Interviewer: How does an antibody grip a surface where acidic loops and exposed backbone lie beside hydrophobic side chains? That is the problem at this site on an HD domain protein from unclassified Caudoviricetes.

The target sequence: MDQVLKAQMVAQFYHGDQKHGGYPYEYHLEMVVKKVEDLYPESPKLKLLQQVAWLHDVVEDTDIDPQFLLEEFGAEVTNAVMVVSKIEGEDLYDYYDRVATNKLAFKVKVADTLSNLEQSCKESMTKRIFKYTNQIQELYGRK

The starting antibody Fv: VH: EVQLVESGGGLVQPGGSLRLSCAASGLTISSYSMRWVRQAPGKGLEWVSLINSRGLIRYADSVKGRFIISRHNSKNILYLQMNSLRAEDTAVYFCARHGYLDSRYVWGQGTAVTVSA VL: DIQLTQSPSFLSASVGDRVTITCRASQGFSYLYAWYQQKPGRAPKLLIYAASRLQSGVPSRFSGSGSGTVFTLTISSLQPEDFATYYCQQAFSYDLTFGQGTKLEIK

The two are predicted to dock like this:
């Protein structure tokens, strides 16, 4: 099975009826994947980036088992998903520091942040615009 | 407040059966990975079984084929059906909610099972 | 099949001592490790999750550290209520493997 398609199917299955801003969560994930493709079209790891983008919230938002990710997607994808997953109550600076340690996780988090910023601008959600603008600055401040 | 309360333990003869229940409050069992963990007298903790929100079920090798984990979603109860019980199944059985990235690891107080002739 | 080996298995210490318990995993899996305290007749109590994060309500004298295959639990100044058995746990695999335990006794 194509690994990017498998990642999409696993994400859809575990997120289920979850919503993001009133839309199915799959819509958000698709926008992040498209942003990855737009930002990093020449990356030799584009297929891995696409897999991480589809899966980047499954551990954070669902009860998927990390061993399942390892078995289906391998260590590189799984490690990036674990790094990009925010631990409950984690200090945001500690989280950004951790994300910066993994190139796949960093790139996917940038794509995630830009996708959310774009949507926030379309909806005129000022607090979210400030949030995601600050998040981009914090991420790039660590590179 | 989240609480897990186990019941159904007791004394049973080898080869017998027993069904444990875990009633949950403040937590929707069907939304989380739920587990049974046991502890034999004077021994350490041993994982027994899990069921997650998507119906993935796993068992320890020592109980596979004899124990059946299940849940009743509308009653919010987790079950462990224990068949063909052996002396080595003697333990306190805990039900637990286990997370991966959060601090909401919740354990019940346990229910004692004694398998003795 | 992940195996967790704790050292020491038994520890005798005095109030005020600094104690360290080590957990060695047969395979390294991310930061998904936890430490539990258990007193006789009681359910295990979570102390540390995600290798180093202190559970709410747990005293700050407890700390966790480590990565890969080696993780430690440290109690900076032992108190009378800290005499218990301590377990490490990996939370990456389905089976939630536990270490064999470390019994901490008063000297």
């Amino acid at each position: 099975m194509d690994q990017v398609l498998k990642a999409q199917m696993v994400a859809q299955f575990y997120h289920g009826d979850q919503k993001h801003g009133g839309y199915p969560y799959e819509y958000h994930l698709e926008m992040v994947v498209k942003k990855v493709e737009d930002l990093y079209p020449e990356s030799p790891k584009l297929k891995l980036l696409q897999q991480v983008a589809w899966l980047h919230d499954v551990v954070e938002d669902t009860d998927i088992d990390p061993q399942f990710l390892l078995e289906e997607f391998g260590a590189e994808v799984t490690n990036a998903v674990m790094v990009v997953s925010k631990i409950e109550g984690e200090d945001l600076y500690d989280y950004y520091d951790r994300v910066a340690t993994n190139k796949l996780a960093f790139k996917v988090k940038v794509a995630d942040t830009l996708s959310n910023l774009e949507q926030s601008c379309k909806e005129s959600m000022t607090k979210r615009i400030f949030k995601y603008t600050n998040q981009i600055q914090e991420l790039y401040g660590r590179k | 407040e989240v609480q897990l309360v186990e019941s159904g333990g007791g004394l049973v003869q080898p080869g017998g059966s027993l069904r444990l229940s875990c009633a949950a409050s403040g937590l929707t069992i069907s939304s989380y990975s739920m587990r049974w963990v046991r502890q034999a007298p004077g021994k350490g903790l041993e994982w027994v079984s899990l069921i997650n929100s998507r119906g993935l079920i796993r068992y320890a090798d020592s109980v596979k084929g004899r124990f059946i984990i299940s849940r009743h979603n509308s009653k919010n109860i987790l079950y462990l059906q224990m068949n063909s019980l052996r002396a080595e199944d003697t333990a306190v059985y805990f039900c637990a909610r286990h997370g991966y990235l959060d601090s909401r690891y919740v354990w019940g107080q346990g229910t004692a099972v004694t398998v003795s002739a | 099949d992940i195996q967790l080996t704790q050292s020491p298995s038994f520890l005798s210490a005095s109030v005020g001592d600094r104690v360290t318990i080590t957990c060695r995993a047969s395979q390294g899996f991310s930061y998904l490790y936890a430490w539990y305290q258990q007193k006789p007749g009681r359910a295990p109590k979570l102390l540390i999750y995600a290798a180093s994060r202190l559970q709410s309500g747990v005293p700050s004298r407890f700390s966790g550290s480590g990565s890969g295959t080696v993780f430690t639990l440290t109690i900076s100044s032992l108190q009378p209520e800290d005499f218990a058995t301590y377990y490490c746990q990996q939370a990456f695999s389905y089976d939630l493997t536990f270490g064999q335990g470390t019994k901490l006794e008063i000297k």

Designer: It needs both polar partners and nonpolar packing. Every structure and binding effect here is computed rather than measured. HC and LC mark the binder's heavy and light chains, each numbered sequentially; residues without either label are the target's.

Interviewer: Would you expect LC p.Tyr31Arg/p.Leu32Phe/p.Tyr94Val to destabilise the complex?

Designer: Yes, probably severely. In CDR-L1, LC Tyr31 hydrogen-bonds to the Met82 backbone and LC Leu32 rests against Pro66 and Met82; in CDR-L3, LC Tyr94 covers Asp65 and Gln67. The variant cannot be placed reliably, and no single change takes the blame.

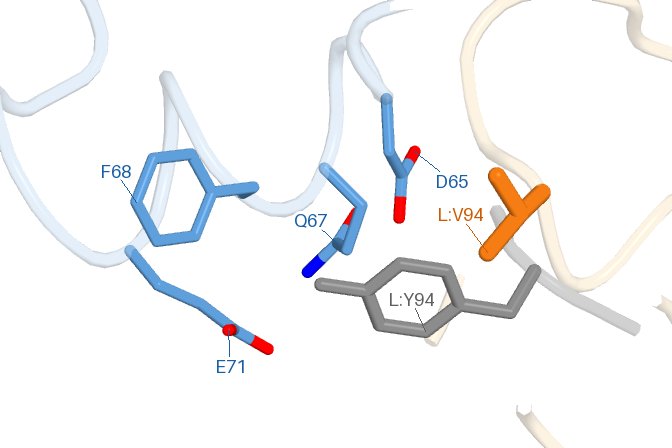
LC p.Tyr94Val near Asp65 and Gln67, with the old side chain gray, the new one orange and target residues blue. In every panel, a dashed line is a polar contact in that particular model; the text goes by what most predictions agree on, which may be fewer bonds.

Interviewer: Does HC p.Tyr32Trp/HC p.Arg54Leu/LC p.Tyr94Phe retain less affinity than the starting design?

Designer: Yes, far less is predicted. HC Leu54 in CDR-H2 still meets Phe13 and Tyr14 but loses arginine's hydrogen bonds to their backbone, and LC Phe94 loses a backbone bond to Gln67. HC position 32 only grazes Asp63 either way. The losses may outweigh the contacts gained elsewhere.

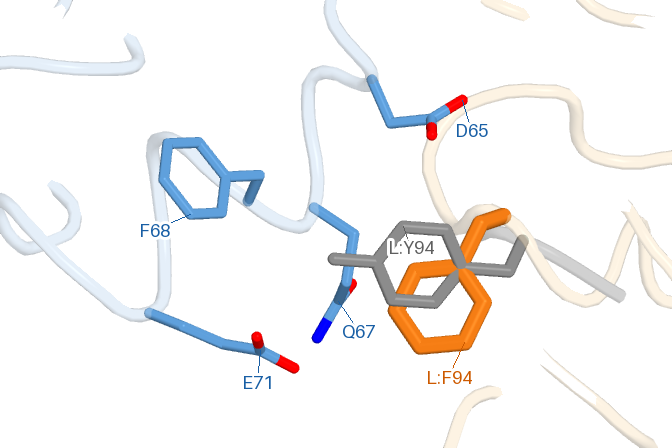
LC p.Tyr94Phe beside Asp65 and Gln67.

Interviewer: Is HC p.Arg54Lys/LC p.Arg53Lys a help, a hindrance, or neither?

Designer: A predicted help, so this becomes the incumbent, the design we build on. HC Lys54 keeps the Phe13 backbone bond, which leucine's side chain cannot make. In CDR-L2, LC Lys53 stays against Ile87 and exchanges Gly89 for Glu90. These contacts don't obviously explain the gain.

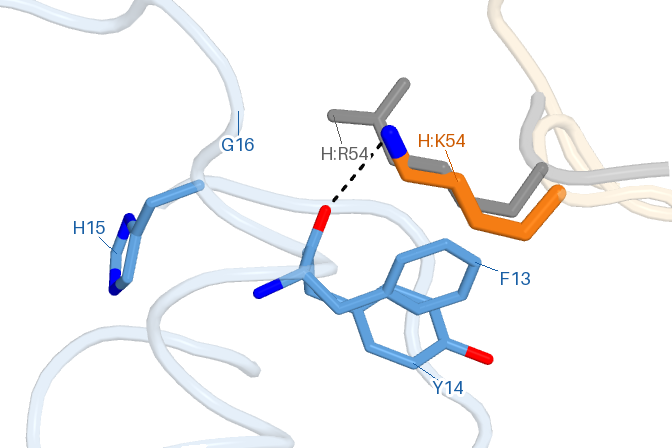
HC p.Arg54Lys beside Phe13 and Tyr14.

Interviewer: Is HC p.Arg58Glu/HC p.Tyr100Arg/HC p.Ser103Pro/LC p.Tyr33Leu an improvement over the incumbent?

Designer: Yes, a modelled improvement, and it carries forward. In CDR-H3, HC Arg100 replaces tyrosine's hydrogen bond to Asp65 with a salt bridge and bonds to the backbone of Asp63 and Ile64, plausibly suiting this acidic loop. HC Pro103 trades a backbone bond to Glu88 for packing, while HC Glu58 and LC Leu33 make no lasting contact. The credit belongs to the set.

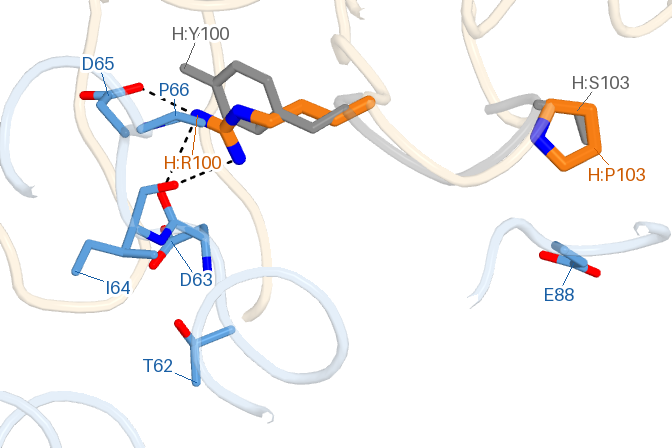
HC p.Tyr100Arg/p.Ser103Pro with Asp63, Ile64, Asp65 and Glu88.

Interviewer: If LC p.Phe92Leu were the only difference, would binding remain the same?

Designer: No, it is predicted to fall sharply. LC Phe92 in CDR-L3 nestles among Pro66, Gln67, Leu70 and Thr78, pairing its backbone with that of Gln67. Leucine yields no trustworthy pose, perhaps because it cannot cover that patch.

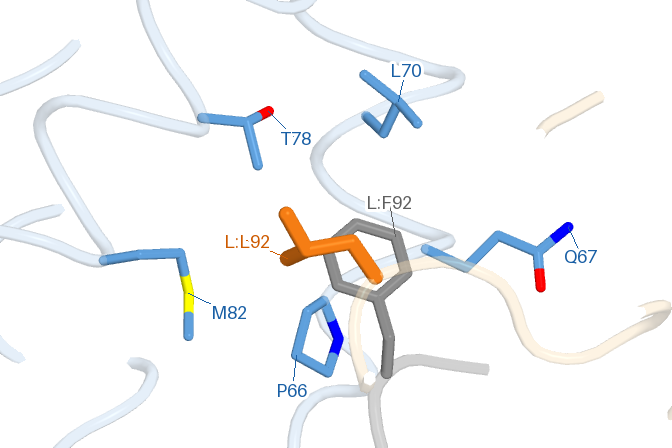
LC p.Phe92Leu among Pro66, Gln67, Leu70 and Thr78.

Interviewer: With HC p.Ser33Lys/LC p.Leu32Trp/LC p.Tyr94Arg, would binding suffer?

Designer: Yes, computed binding suffers badly, and the pose is uncertain. HC Ser33 in CDR-H1 hydrogen-bonds to Asp63, LC Leu32 meets Pro66 and Met82, and LC Tyr94 meets Gln67. Longer or bulkier replacements may crowd these spots.

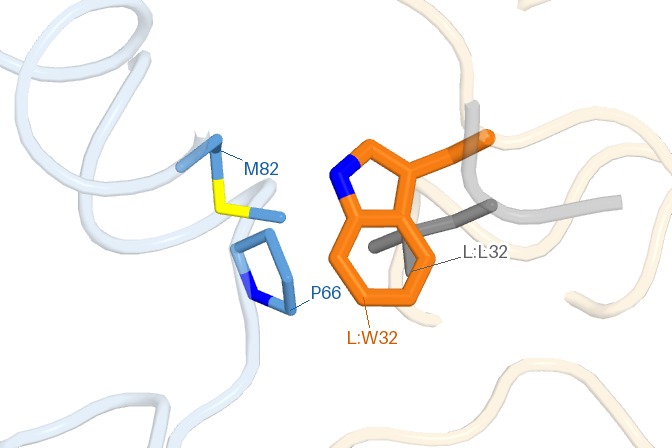
LC p.Leu32Trp beside Pro66 and Met82.

Interviewer: Would you expect HC p.Asn52Arg to destabilise the complex?

Designer: Yes, that is likely. This CDR-H2 position already touches Asp63, and arginine adds a bond to its backbone. But HC Arg35 loses its Asp65 salt bridge, and HC Lys54 loses its Phe13 bond and Tyr14 packing. The longer side chain seems to disturb its neighbours.

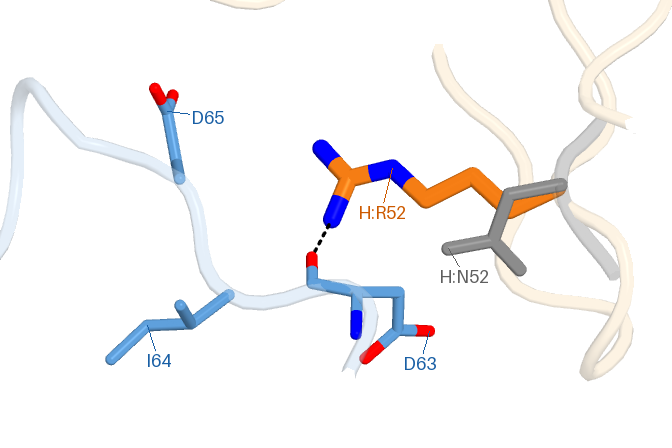
HC p.Asn52Arg near Asp63 and Asp65, with the old binder laid onto the new pose.

Interviewer: Does HC p.Arg100Lys retain less affinity than the incumbent?

Designer: No, predicted affinity is about the same, and arginine stays. Lysine gives up the Asp65 salt bridge and arginine's backbone partners, but bonds to the Thr62 backbone and lies against Val59 and Pro66. That particular salt bridge therefore looks replaceable.

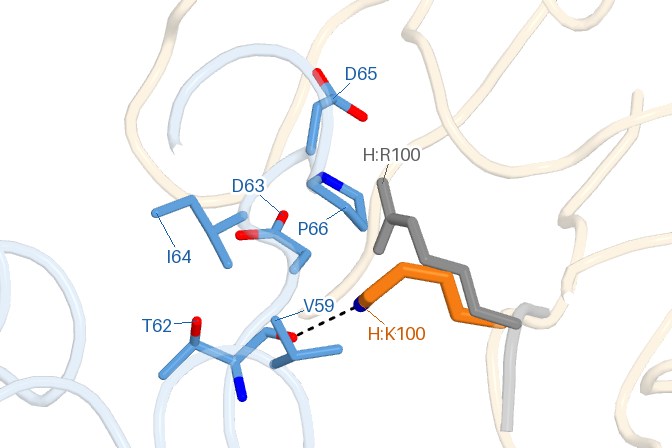
HC p.Arg100Lys with Val59, Thr62, Asp65 and Pro66.

Interviewer: What is your verdict on LC p.Tyr31His: help, hindrance, or neither?

Designer: A large predicted hindrance, with no dependable pose. Tyrosine bonds to the Met82 backbone while lying across Met82 and Ile87. The shorter, more polar histidine probably cannot do both jobs.

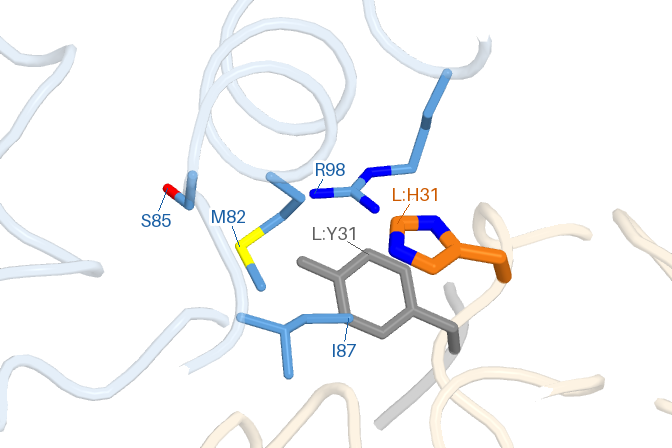
LC p.Tyr31His beside Met82 and Ile87.

Interviewer: Does HC p.Arg104Lys/LC p.Ser30Asn/LC p.Ala91Leu improve on the incumbent?

Designer: Yes, modelled binding improves, and the variant takes over. Where serine only brushes Met82, LC Asn30 in CDR-L1 settles against it and hydrogen-bonds to Asn79. HC Lys104 just reaches Glu88, LC Leu91 skims Pro66 as alanine does, and HC Arg35 loses its salt bridge. Asparagine's extra reach may help, though no variant isolates it.

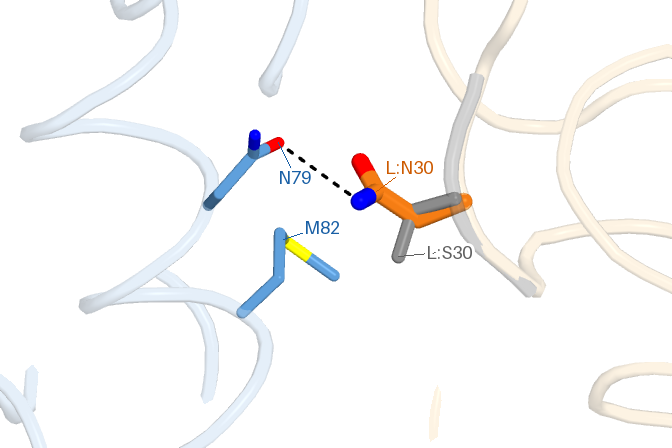
LC p.Ser30Asn beside Asn79 and Met82.

Interviewer: With HC p.Tyr105Gly as the only difference, would binding remain the same?

Designer: No, it is expected to decrease. Neither residue holds the target, but HC Leu101 loses contact with Glu60. Glycine may deprive CDR-H3 of support in these surroundings.

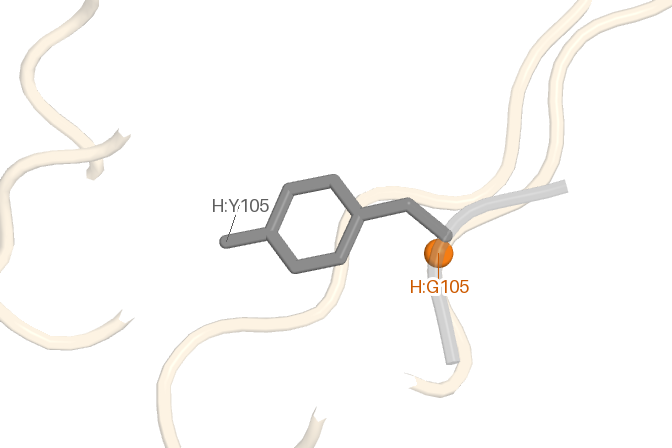
HC p.Tyr105Gly, with no target residue close enough to draw.

Interviewer: If HC p.Tyr105Gly/LC p.Asp95Ser/LC p.Leu96Gly were made, would binding suffer?

Designer: No, predicted binding improves, and all three changes are kept. None engages the target directly, and the Glu60 contact again disappears. However, HC Arg100 gains a bond to the Val59 backbone, while LC Tyr94 bonds to the Asp63 backbone and meets Ile64. Since the HC change alone is unfavourable, the CDR-L3 pair presumably lets the loops settle differently.

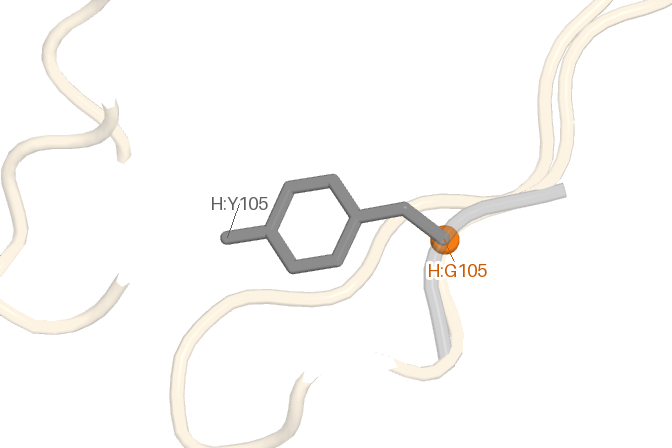
HC p.Tyr105Gly, with no target residue within drawing range.

Interviewer: Would you expect HC p.Lys104Asn/LC p.Phe92Tyr to destabilise the complex?

Designer: Yes, likely by a lot. HC Asn104 loses the Glu88 salt bridge that lysine makes in the incumbent. LC Tyr92 keeps Pro66 and its backbone pairing but no longer packs against Gln67, Leu70 or Thr78. Its hydroxyl may fit that patch poorly, although either change could be responsible.

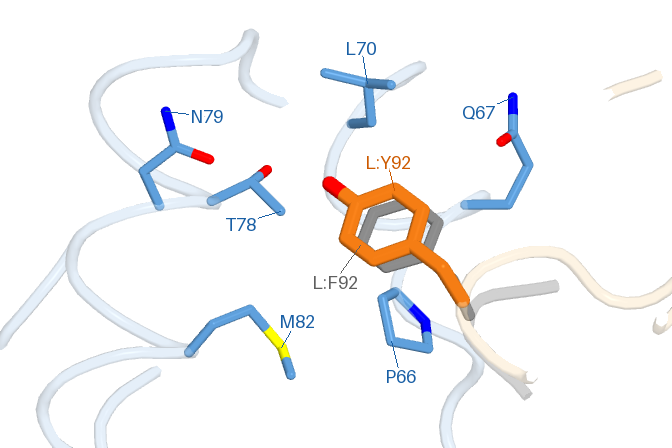
LC p.Phe92Tyr among Pro66, Gln67, Leu70 and Thr78.

Interviewer: Does HC p.Ser31Lys retain less affinity?

Designer: No, computed affinity is roughly unchanged, so serine stays. Neither residue at this CDR-H1 position keeps contact with the target, so the added charge apparently finds no partner.

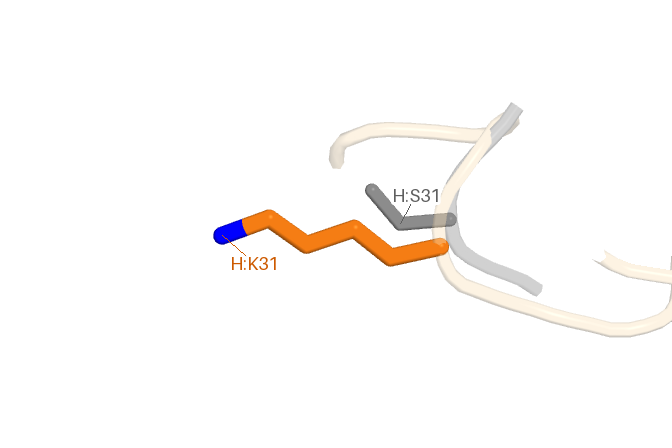
HC p.Ser31Lys, with no target residue near enough to show.

Interviewer: Is HC p.His98Asp a help, a hindrance, or neither?

Designer: A predicted help, giving a new incumbent. Neither residue at this CDR-H3 position has a persistent target partner, so the contacts don't explain it.

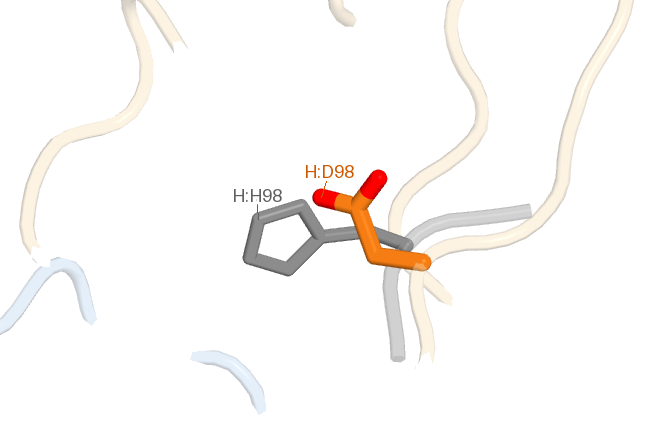
HC p.His98Asp, with no target residue close enough to appear.

Interviewer: Is HC p.Asp102His an improvement?

Designer: No, it is predicted to be on par, and aspartate stays. Histidine replaces a like-charge encounter between CDR-H3 and Glu88 with a hydrogen bond. HC Leu101 regains Glu60, but HC Arg100 loses Pro66, so the effects may cancel.

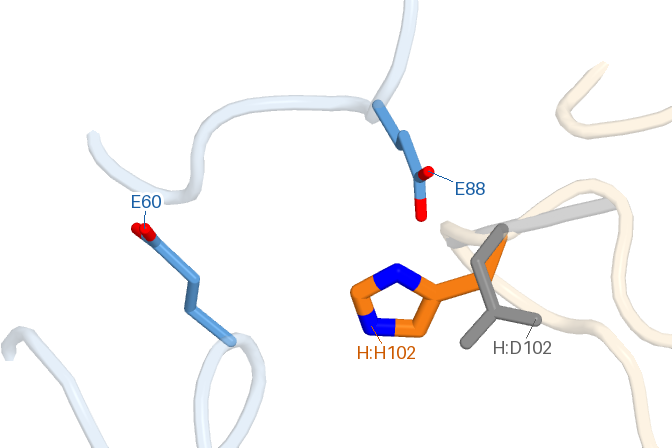
HC p.Asp102His with Glu60 and Glu88.

Interviewer: If HC p.Leu56Ile were the only difference, would binding remain the same?

Designer: Yes, about the same in the prediction, so leucine remains. At this CDR-H2 position, leucine grazes Tyr14 and isoleucine also brushes Phe13, probably too lightly to matter.

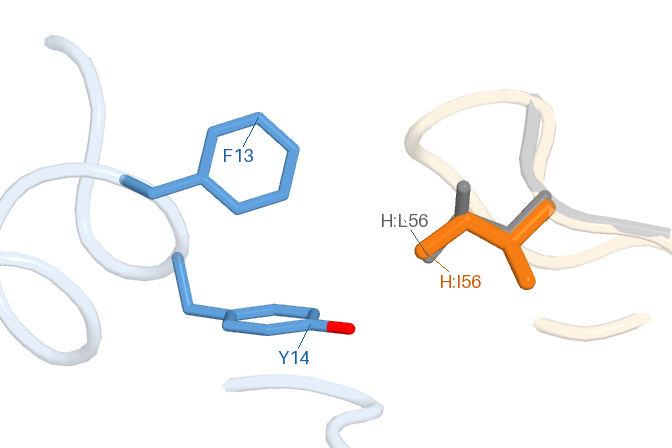
HC p.Leu56Ile beside Phe13 and Tyr14.

Interviewer: Which design comes out best?

Designer: The incumbent that acquires HC p.His98Asp, predicted to bind far better than the start. It carries HC p.Arg54Lys/p.Arg58Glu/p.His98Asp/p.Tyr100Arg/p.Ser103Pro/p.Arg104Lys/p.Tyr105Gly and LC p.Ser30Asn/p.Tyr33Leu/p.Arg53Lys/p.Ala91Leu/p.Asp95Ser/p.Leu96Gly.

Its sequence: VH: EVQLVESGGGLVQPGGSLRLSCAASGLTISSYSMRWVRQAPGKGLEWVSLINSKGLIEYADSVKGRFIISRHNSKNILYLQMNSLRAEDTAVYFCARDGRLDPKGVWGQGTAVTVSA VL: DIQLTQSPSFLSASVGDRVTITCRASQGFNYLLAWYQQKPGRAPKLLIYAASKLQSGVPSRFSGSGSGTVFTLTISSLQPEDFATYYCQQLFSYSGTFGQGTKLEIK

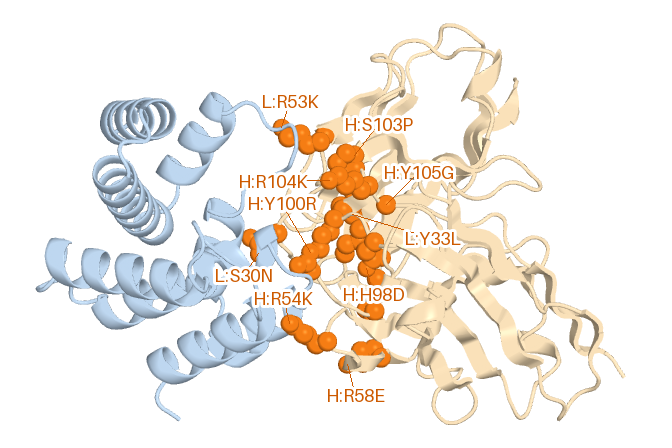
The whole final complex, with the target pale blue, the binder pale orange and side chains that differ from the start as orange spheres.

Interviewer: What does this target want from a binder?

Designer: The predictions favour two particular rings: LC Phe92 against Pro66 and Leu70, and LC Tyr31 across Met82 and Ile87. Along the acidic loop around Asp63, they favour arginine or lysine at HC position 100, supported by the small, polar HC Ser33 and HC Ser53 and by LC Tyr94. The preferred design also has hydrogen-bond donors at HC Lys54 and LC Asn30, while nonpolar HC Leu101 covers Val59 and Ile87.

They argue against shrinking either ring or putting arginine at HC position 52. Positive charge is no general remedy for this acidic surface, and changes away from the contacts are best judged in combination.